The target is a cupin domain-containing protein.

Target sequence: MTVRKVTDFINGWFIGNFEPTMLKTSAFEASIKNYQSGAEENKHLHKVAEEITVVINGVVSFNDIIFKSGDIIHVSAGEIVKFRCLEKATTVVIKIPCVKGDKYEVNSS

Starting nanobody, numbered sequentially along the chain: DVQLVESGGGLVQPGGSLRLSCAASESTFSKNTMAWYRQGPGEQRELVAVIRSKGETAYADSVKGRFTISRDNAKNMVYLLMSNLRPEDTAVYYCNRLKGGPWGQGTQVTVSS

All structures and binding outcomes here are computed rather than measured.

The binder's Glu56, in CDR2, rests against the target's Arg84, near the like-charged Glu40. What happens on changing glutamate 56 to tryptophan?

Prediction: Affinity decreases. Tryptophan still touches Arg84, but the binder's Leu98 loses contact with the target's Val59, so the bulky ring may shift the fit.

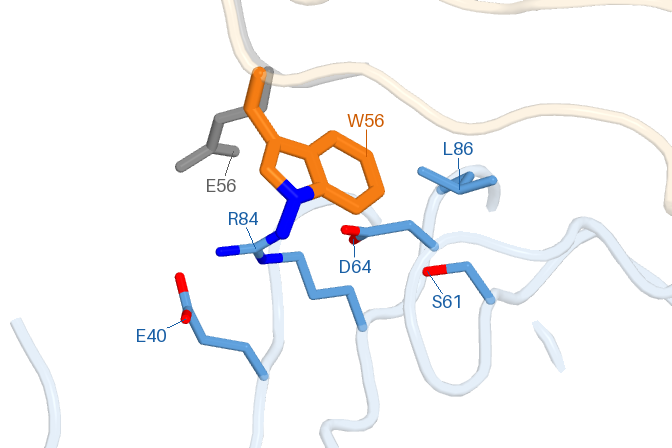
Glutamate 56 to tryptophan near Glu40 and Arg84, with the old side chain gray, the new one orange and target residues blue. Only one of the repeated predictions is pictured each time, with dashes for its possible hydrogen bonds; the text follows the consensus of the predictions, so the two can differ.

Ala58, also in the binder's CDR2, sits against the target's Asp64 and Ile66. How does alanine 58 to leucine fare?

Prediction: Affinity decreases sharply, and the model cannot place the binder reliably. Leucine would suit Ile66 chemically, but probably lacks room.

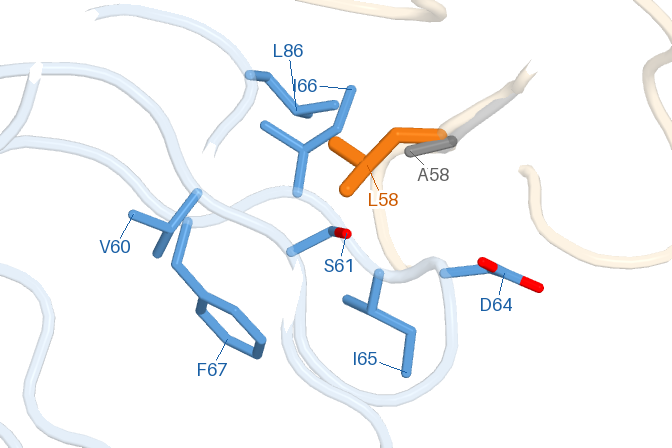
Alanine 58 to leucine near the target's Asp64, Ile66 and Leu86.

What about a polar group beside the target's Asp64 and Ile66, with alanine 58 to asparagine?

Prediction: The decrease in affinity is large, and no dependable complex emerges. An amide can form hydrogen bonds, but it too may be crowded here.

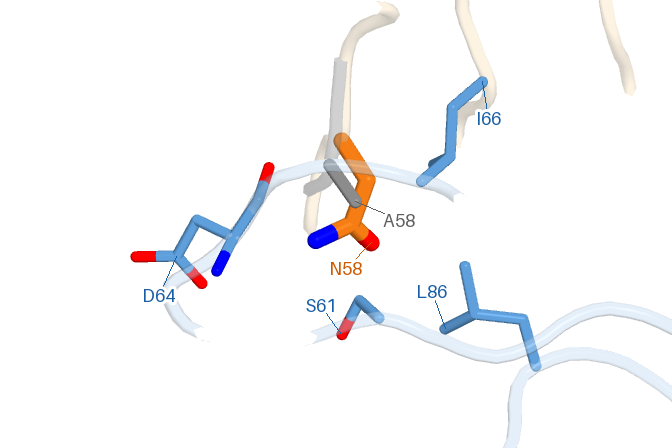
Alanine 58 to asparagine near the target's Ser61, Asp64 and Ile66.

Against those same target residues, what does alanine 58 to aspartate do?

Prediction: Affinity decreases steeply, leaving the binding mode uncertain. Beyond its extra size, aspartate would bring a negative charge toward the target's Asp64.

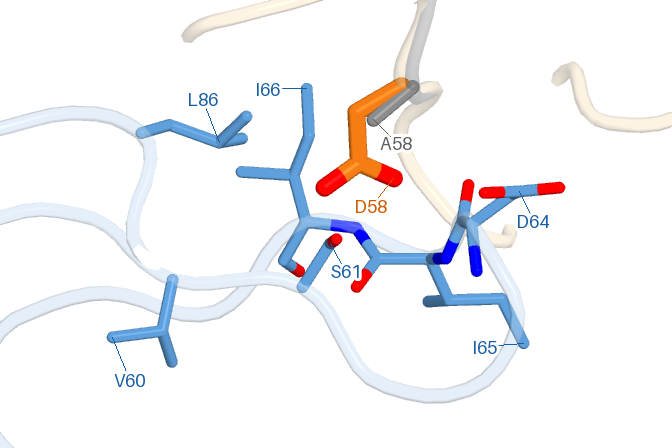
Alanine 58 to aspartate near the target's Asp64, Ile65 and Ile66.

The binder's Arg52, in CDR2, forms a salt bridge with the target's Glu40, lies against Leu86 and approaches the positive Arg84. What follows from arginine 52 to proline?

Prediction: Affinity is essentially unchanged, and the parent sequence stays. Proline only grazes Arg84, while the binder's Glu56 gains a salt bridge with the target's Lys82 but nears the negative Asp64. Lost contacts may be offset by relief from arginine's repulsion.

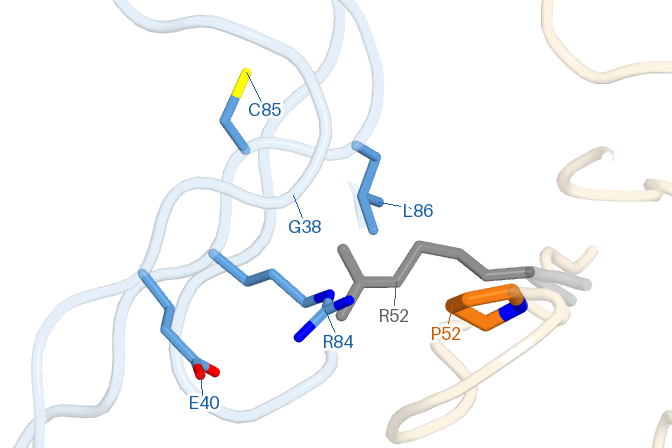
Arginine 52 to proline near the target's Glu40, Arg84 and Leu86.

How does a ring behave among the target's Glu40, Arg84 and Leu86, with arginine 52 to histidine?

Prediction: Affinity decreases, and the binder's placement becomes doubtful. Histidine's polar ring may fit poorly beside Leu86, though no reliable contacts are available to confirm this.

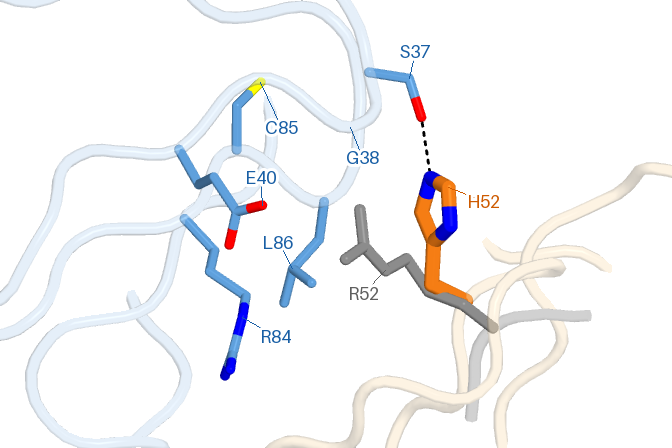
Arginine 52 to histidine near the target's Glu40, Arg84 and Leu86.

And an uncharged, flexible chain among those target residues, with arginine 52 to methionine?

Prediction: Affinity increases, and this variant becomes the parent sequence. Methionine gives up the salt bridge but nestles against Arg84 and Leu86. It likely helps by keeping hydrophobic contact while removing a positive charge beside Arg84.

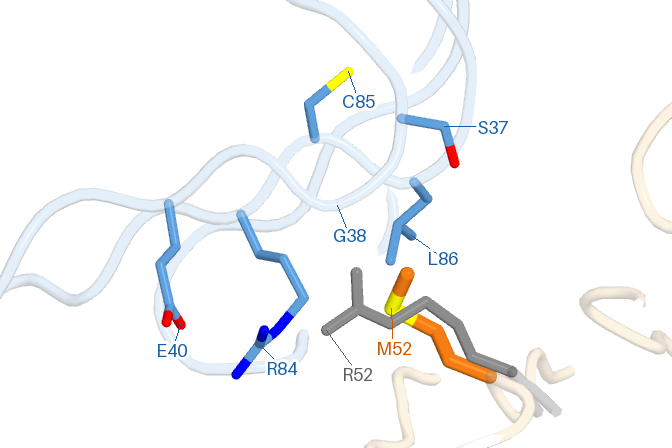
Arginine 52 to methionine near the target's Glu40, Arg84 and Leu86.

The binder's Ala58 still touches the target's Asp64 and Ile66. What comes of alanine 58 to tryptophan?

Prediction: A large decrease in affinity follows, with no trustworthy arrangement of the two proteins. The indole ring probably cannot fit where a methyl group did.

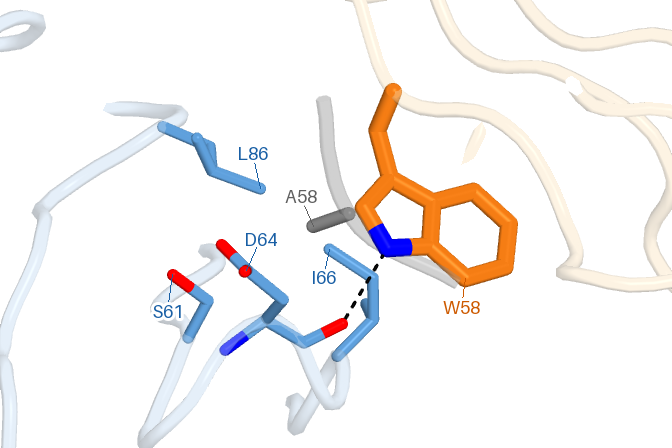
Alanine 58 to tryptophan near the target's Asp64, Ile66 and Leu86.

How does alanine 58 to valine sit with the same target residues?

Prediction: Affinity decreases greatly, and the complex is poorly defined. Even this modest enlargement seems too much, perhaps because the neighboring binder residue, Tyr59, holds the two backbones close through hydrogen bonds.

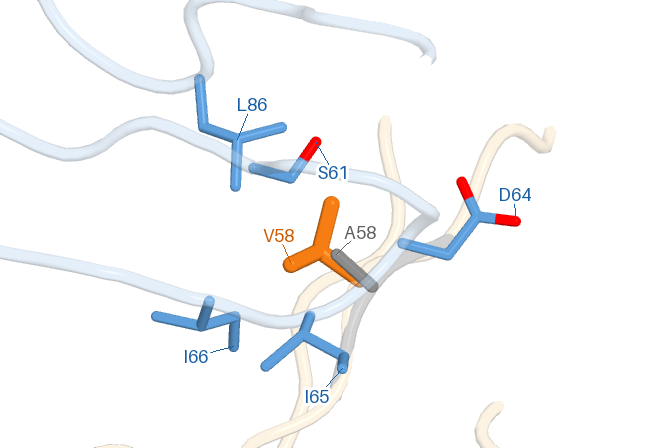
Alanine 58 to valine near the target's Asp64, Ile65 and Ile66.

In CDR3, the binder's Leu98 lies against the target's Val59, Leu86 and Glu87. What is the effect of leucine 98 to glutamine?

Prediction: Affinity decreases markedly, and the model finds no convincing placement. Val59 and Leu86 offer a hydrophobic patch that a polar amide would likely cover poorly.

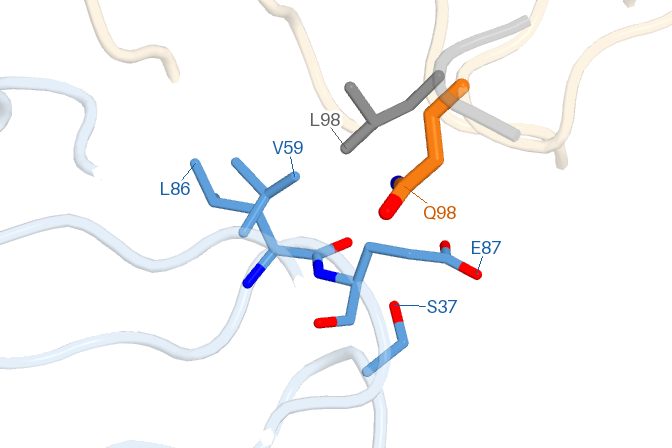
Leucine 98 to glutamine near the target's Val59, Leu86 and Glu87.

The binder's Thr57, in CDR2, only brushes the target's Asp64. Does threonine 57 to serine matter?

Prediction: Affinity holds about steady, so the parent sequence is kept. Serine makes the same faint contact, suggesting that threonine's methyl group contributes little.

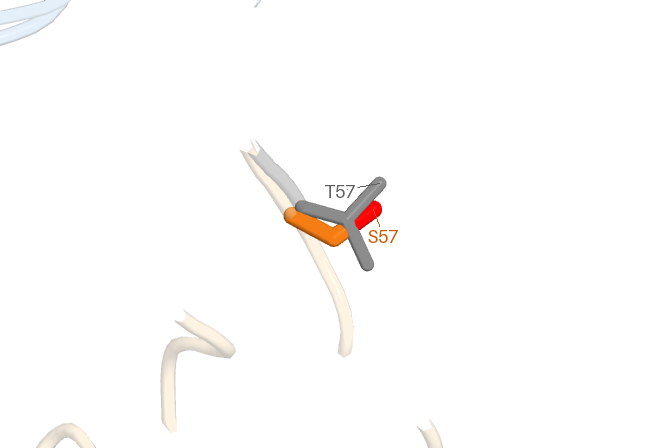
Threonine 57 to serine, with no target residue close enough to be drawn.

The backbone of the binder's Tyr59, in CDR2, hydrogen-bonds to the target's backbone at Asp64 and Ile66. What happens with tyrosine 59 to tryptophan?

Prediction: Affinity increases, and the substitution joins Met52 in the parent sequence. The backbone bonds persist, and the larger ring now leans on Asp64. That added contact apparently outweighs a lost hydrogen bond from the binder's framework Lys64 to the backbone of the target's Asn63.

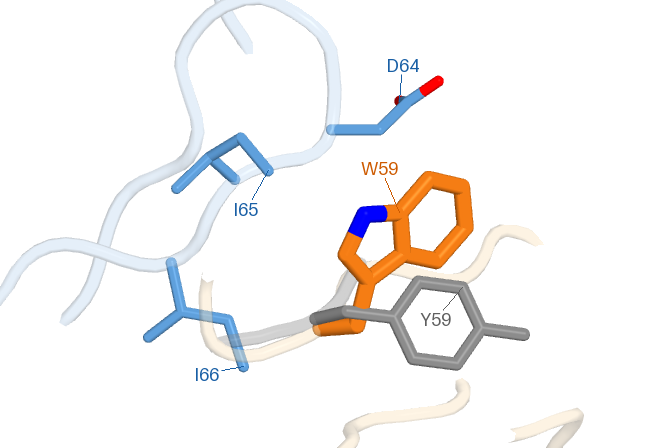
Tyrosine 59 to tryptophan near the target's Asp64, Ile65 and Ile66.

In CDR1, the binder's Thr33 lightly touches the target's Ser37 and Leu86. How does threonine 33 to methionine turn out?

Prediction: Affinity decreases. Methionine presses on Leu86, but the binder's Val50 loses contact with that residue, and its Leu98 loses the target's Val59. The longer chain seems to displace existing packing.

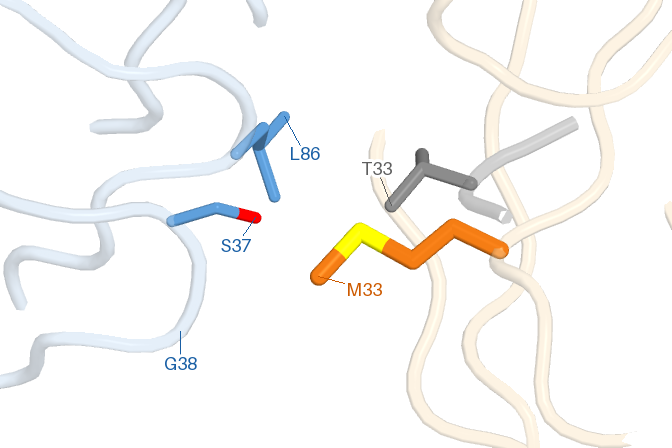
Threonine 33 to methionine near the target's Ser37, Gly38 and Leu86.

Where the binder's Leu98 meets the target's Val59, Leu86 and Glu87, what does leucine 98 to asparagine do?

Prediction: The variant shows a steep decrease in affinity and no reliable binding mode. Asparagine resembles leucine in shape, which suggests that shape without hydrophobicity is insufficient.

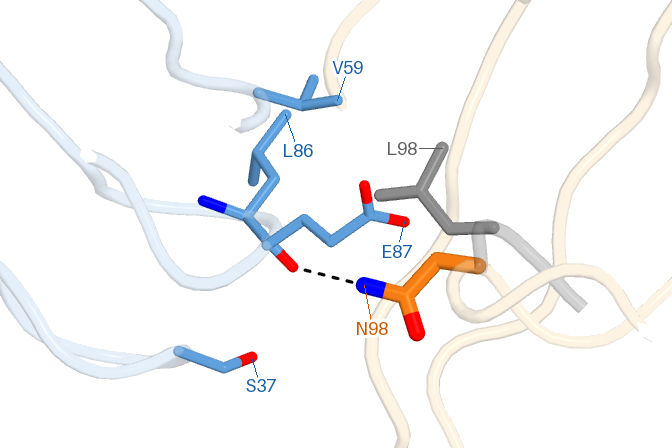
Leucine 98 to asparagine near the target's Val59, Leu86 and Glu87.

In the current parent sequence, Glu56 rests on the target's Arg84 and forms a salt bridge with it. What if the charge is reversed, with glutamate 56 to lysine?

Prediction: Affinity increases, and Lys56 is carried forward. Lysine still lies against Arg84, now with like charges close together, so the contacts do not explain the gain. Its slender, flexible chain may be easier to accommodate than the tryptophan tried earlier.

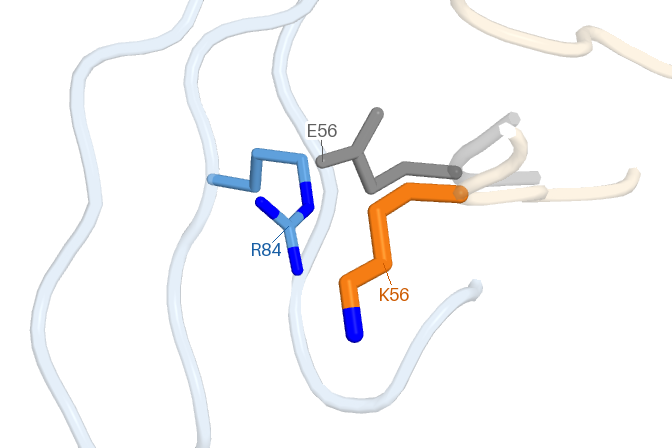
Glutamate 56 to lysine near the target's Arg84.

The binder's Lys99, in CDR3, just reaches the target's Glu87. What follows from lysine 99 to isoleucine?

Prediction: Affinity decreases, even though isoleucine makes fuller contact with Glu87. A hydrophobic group is a poor partner for a carboxylate, and lysine may have supplied some attraction at a distance.

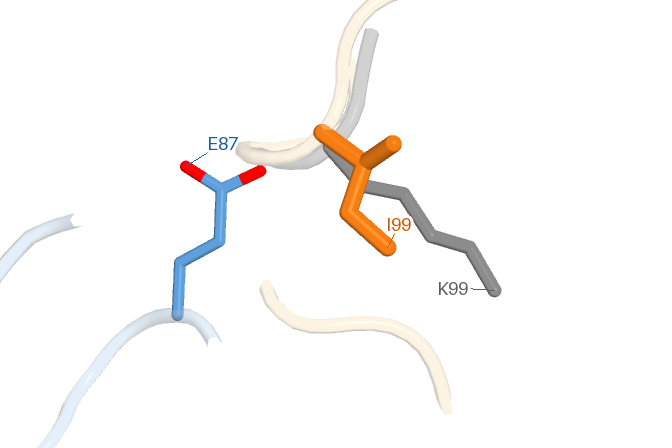
Lysine 99 to isoleucine near the target's Glu87.

How does an aromatic ring fare against the target's Val59, Leu86 and Glu87, with leucine 98 to tyrosine?

Prediction: Affinity decreases sharply, and the binder's position is unresolved. Tyrosine is probably too large, so this patch appears to select for size as well as hydrophobicity.

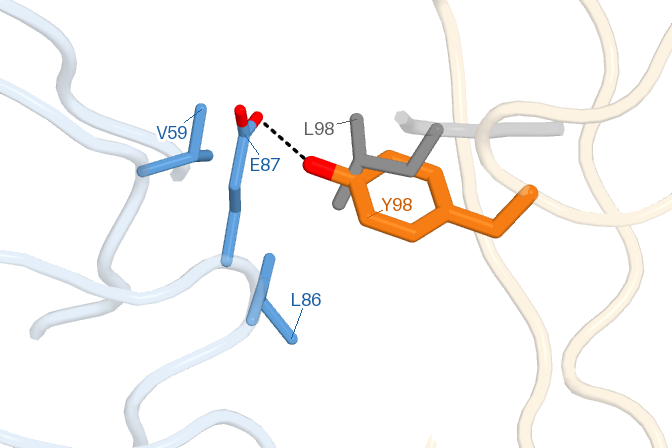
Leucine 98 to tyrosine near the target's Val59, Leu86 and Glu87.

With Trp59 and Lys56 now in the binder, Ala58 still contacts the target's Asp64 and Ile66. What does alanine 58 to valine do in this setting?

Prediction: Again the decrease in affinity is large, with no credible complex. The nearby substitutions seem to have opened no extra room.

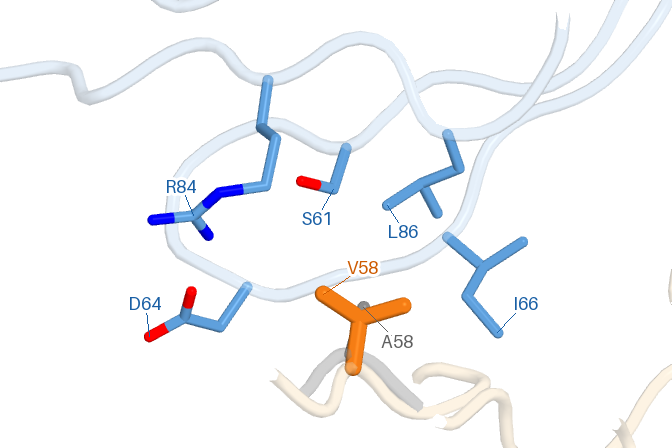
Alanine 58 to valine near the target's Asp64, Ile66 and Arg84.

Returning to the binder's Lys99 and its slight contact with the target's Glu87, what about lysine 99 to methionine?

Prediction: Affinity decreases, although methionine reaches both Val59 and Glu87 on the target. As with isoleucine, extra packing apparently fails to make up for the lost positive charge.

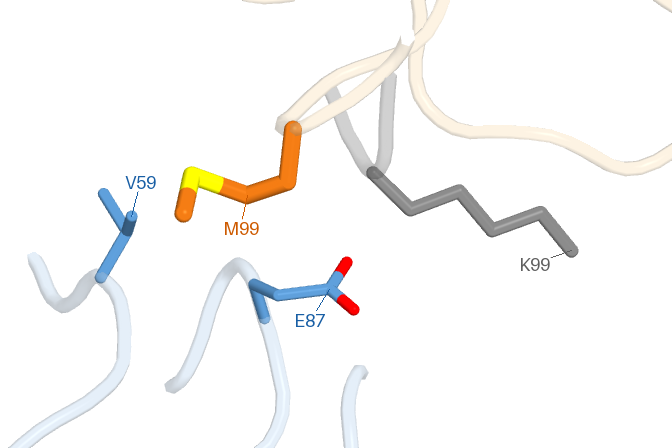
Lysine 99 to methionine near the target's Val59 and Glu87.

The best design combines arginine 52 to methionine, tyrosine 59 to tryptophan and glutamate 56 to lysine. Its predicted affinity is far higher than that of the starting nanobody, and its interface is modelled with confidence.

Final sequence: DVQLVESGGGLVQPGGSLRLSCAASESTFSKNTMAWYRQGPGEQRELVAVIMSKGKTAWADSVKGRFTISRDNAKNMVYLLMSNLRPEDTAVYYCNRLKGGPWGQGTQVTVSS

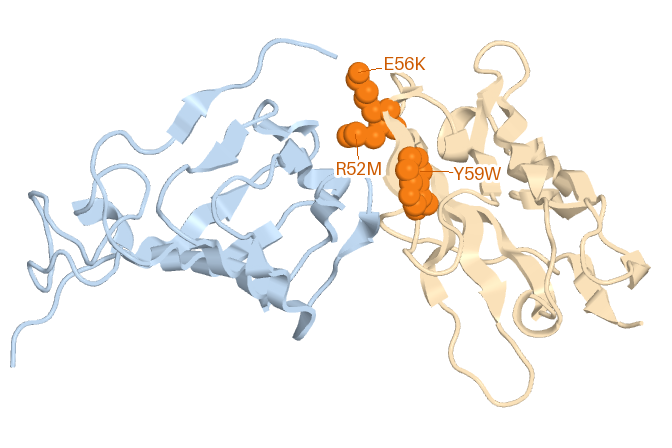
The final complex, with the target pale blue, the binder pale orange and side chains that differ from the start as orange spheres.

The predictions favor a binder that pairs its backbone with the target's strand around Asp64 and Ile66 and covers the nearby hydrophobic surface. On the binder, position 59 supplies that pairing and does better with tryptophan, which lies against the target's Asp64 and Ile65. Position 58 needs to stay as small as alanine. Leucine suits position 98, facing the target's Val59 and Leu86. The binder's Leu47, Val50 and Lys64, none of them varied, add packing on the target's Ile66, Leu86 and Ile65.

Near the target's Arg84, the predictions favor flexible chains: uncharged methionine at binder position 52 and lysine at 56. They also favor keeping the binder's Lys99 near the target's Glu87, while position 57 accepts threonine or serine. They argue most strongly against enlarging binder position 58 or placing an amide or tyrosine at 98, and also against methionine at 33, histidine at 52, tryptophan at 56 and hydrophobic replacements at 99.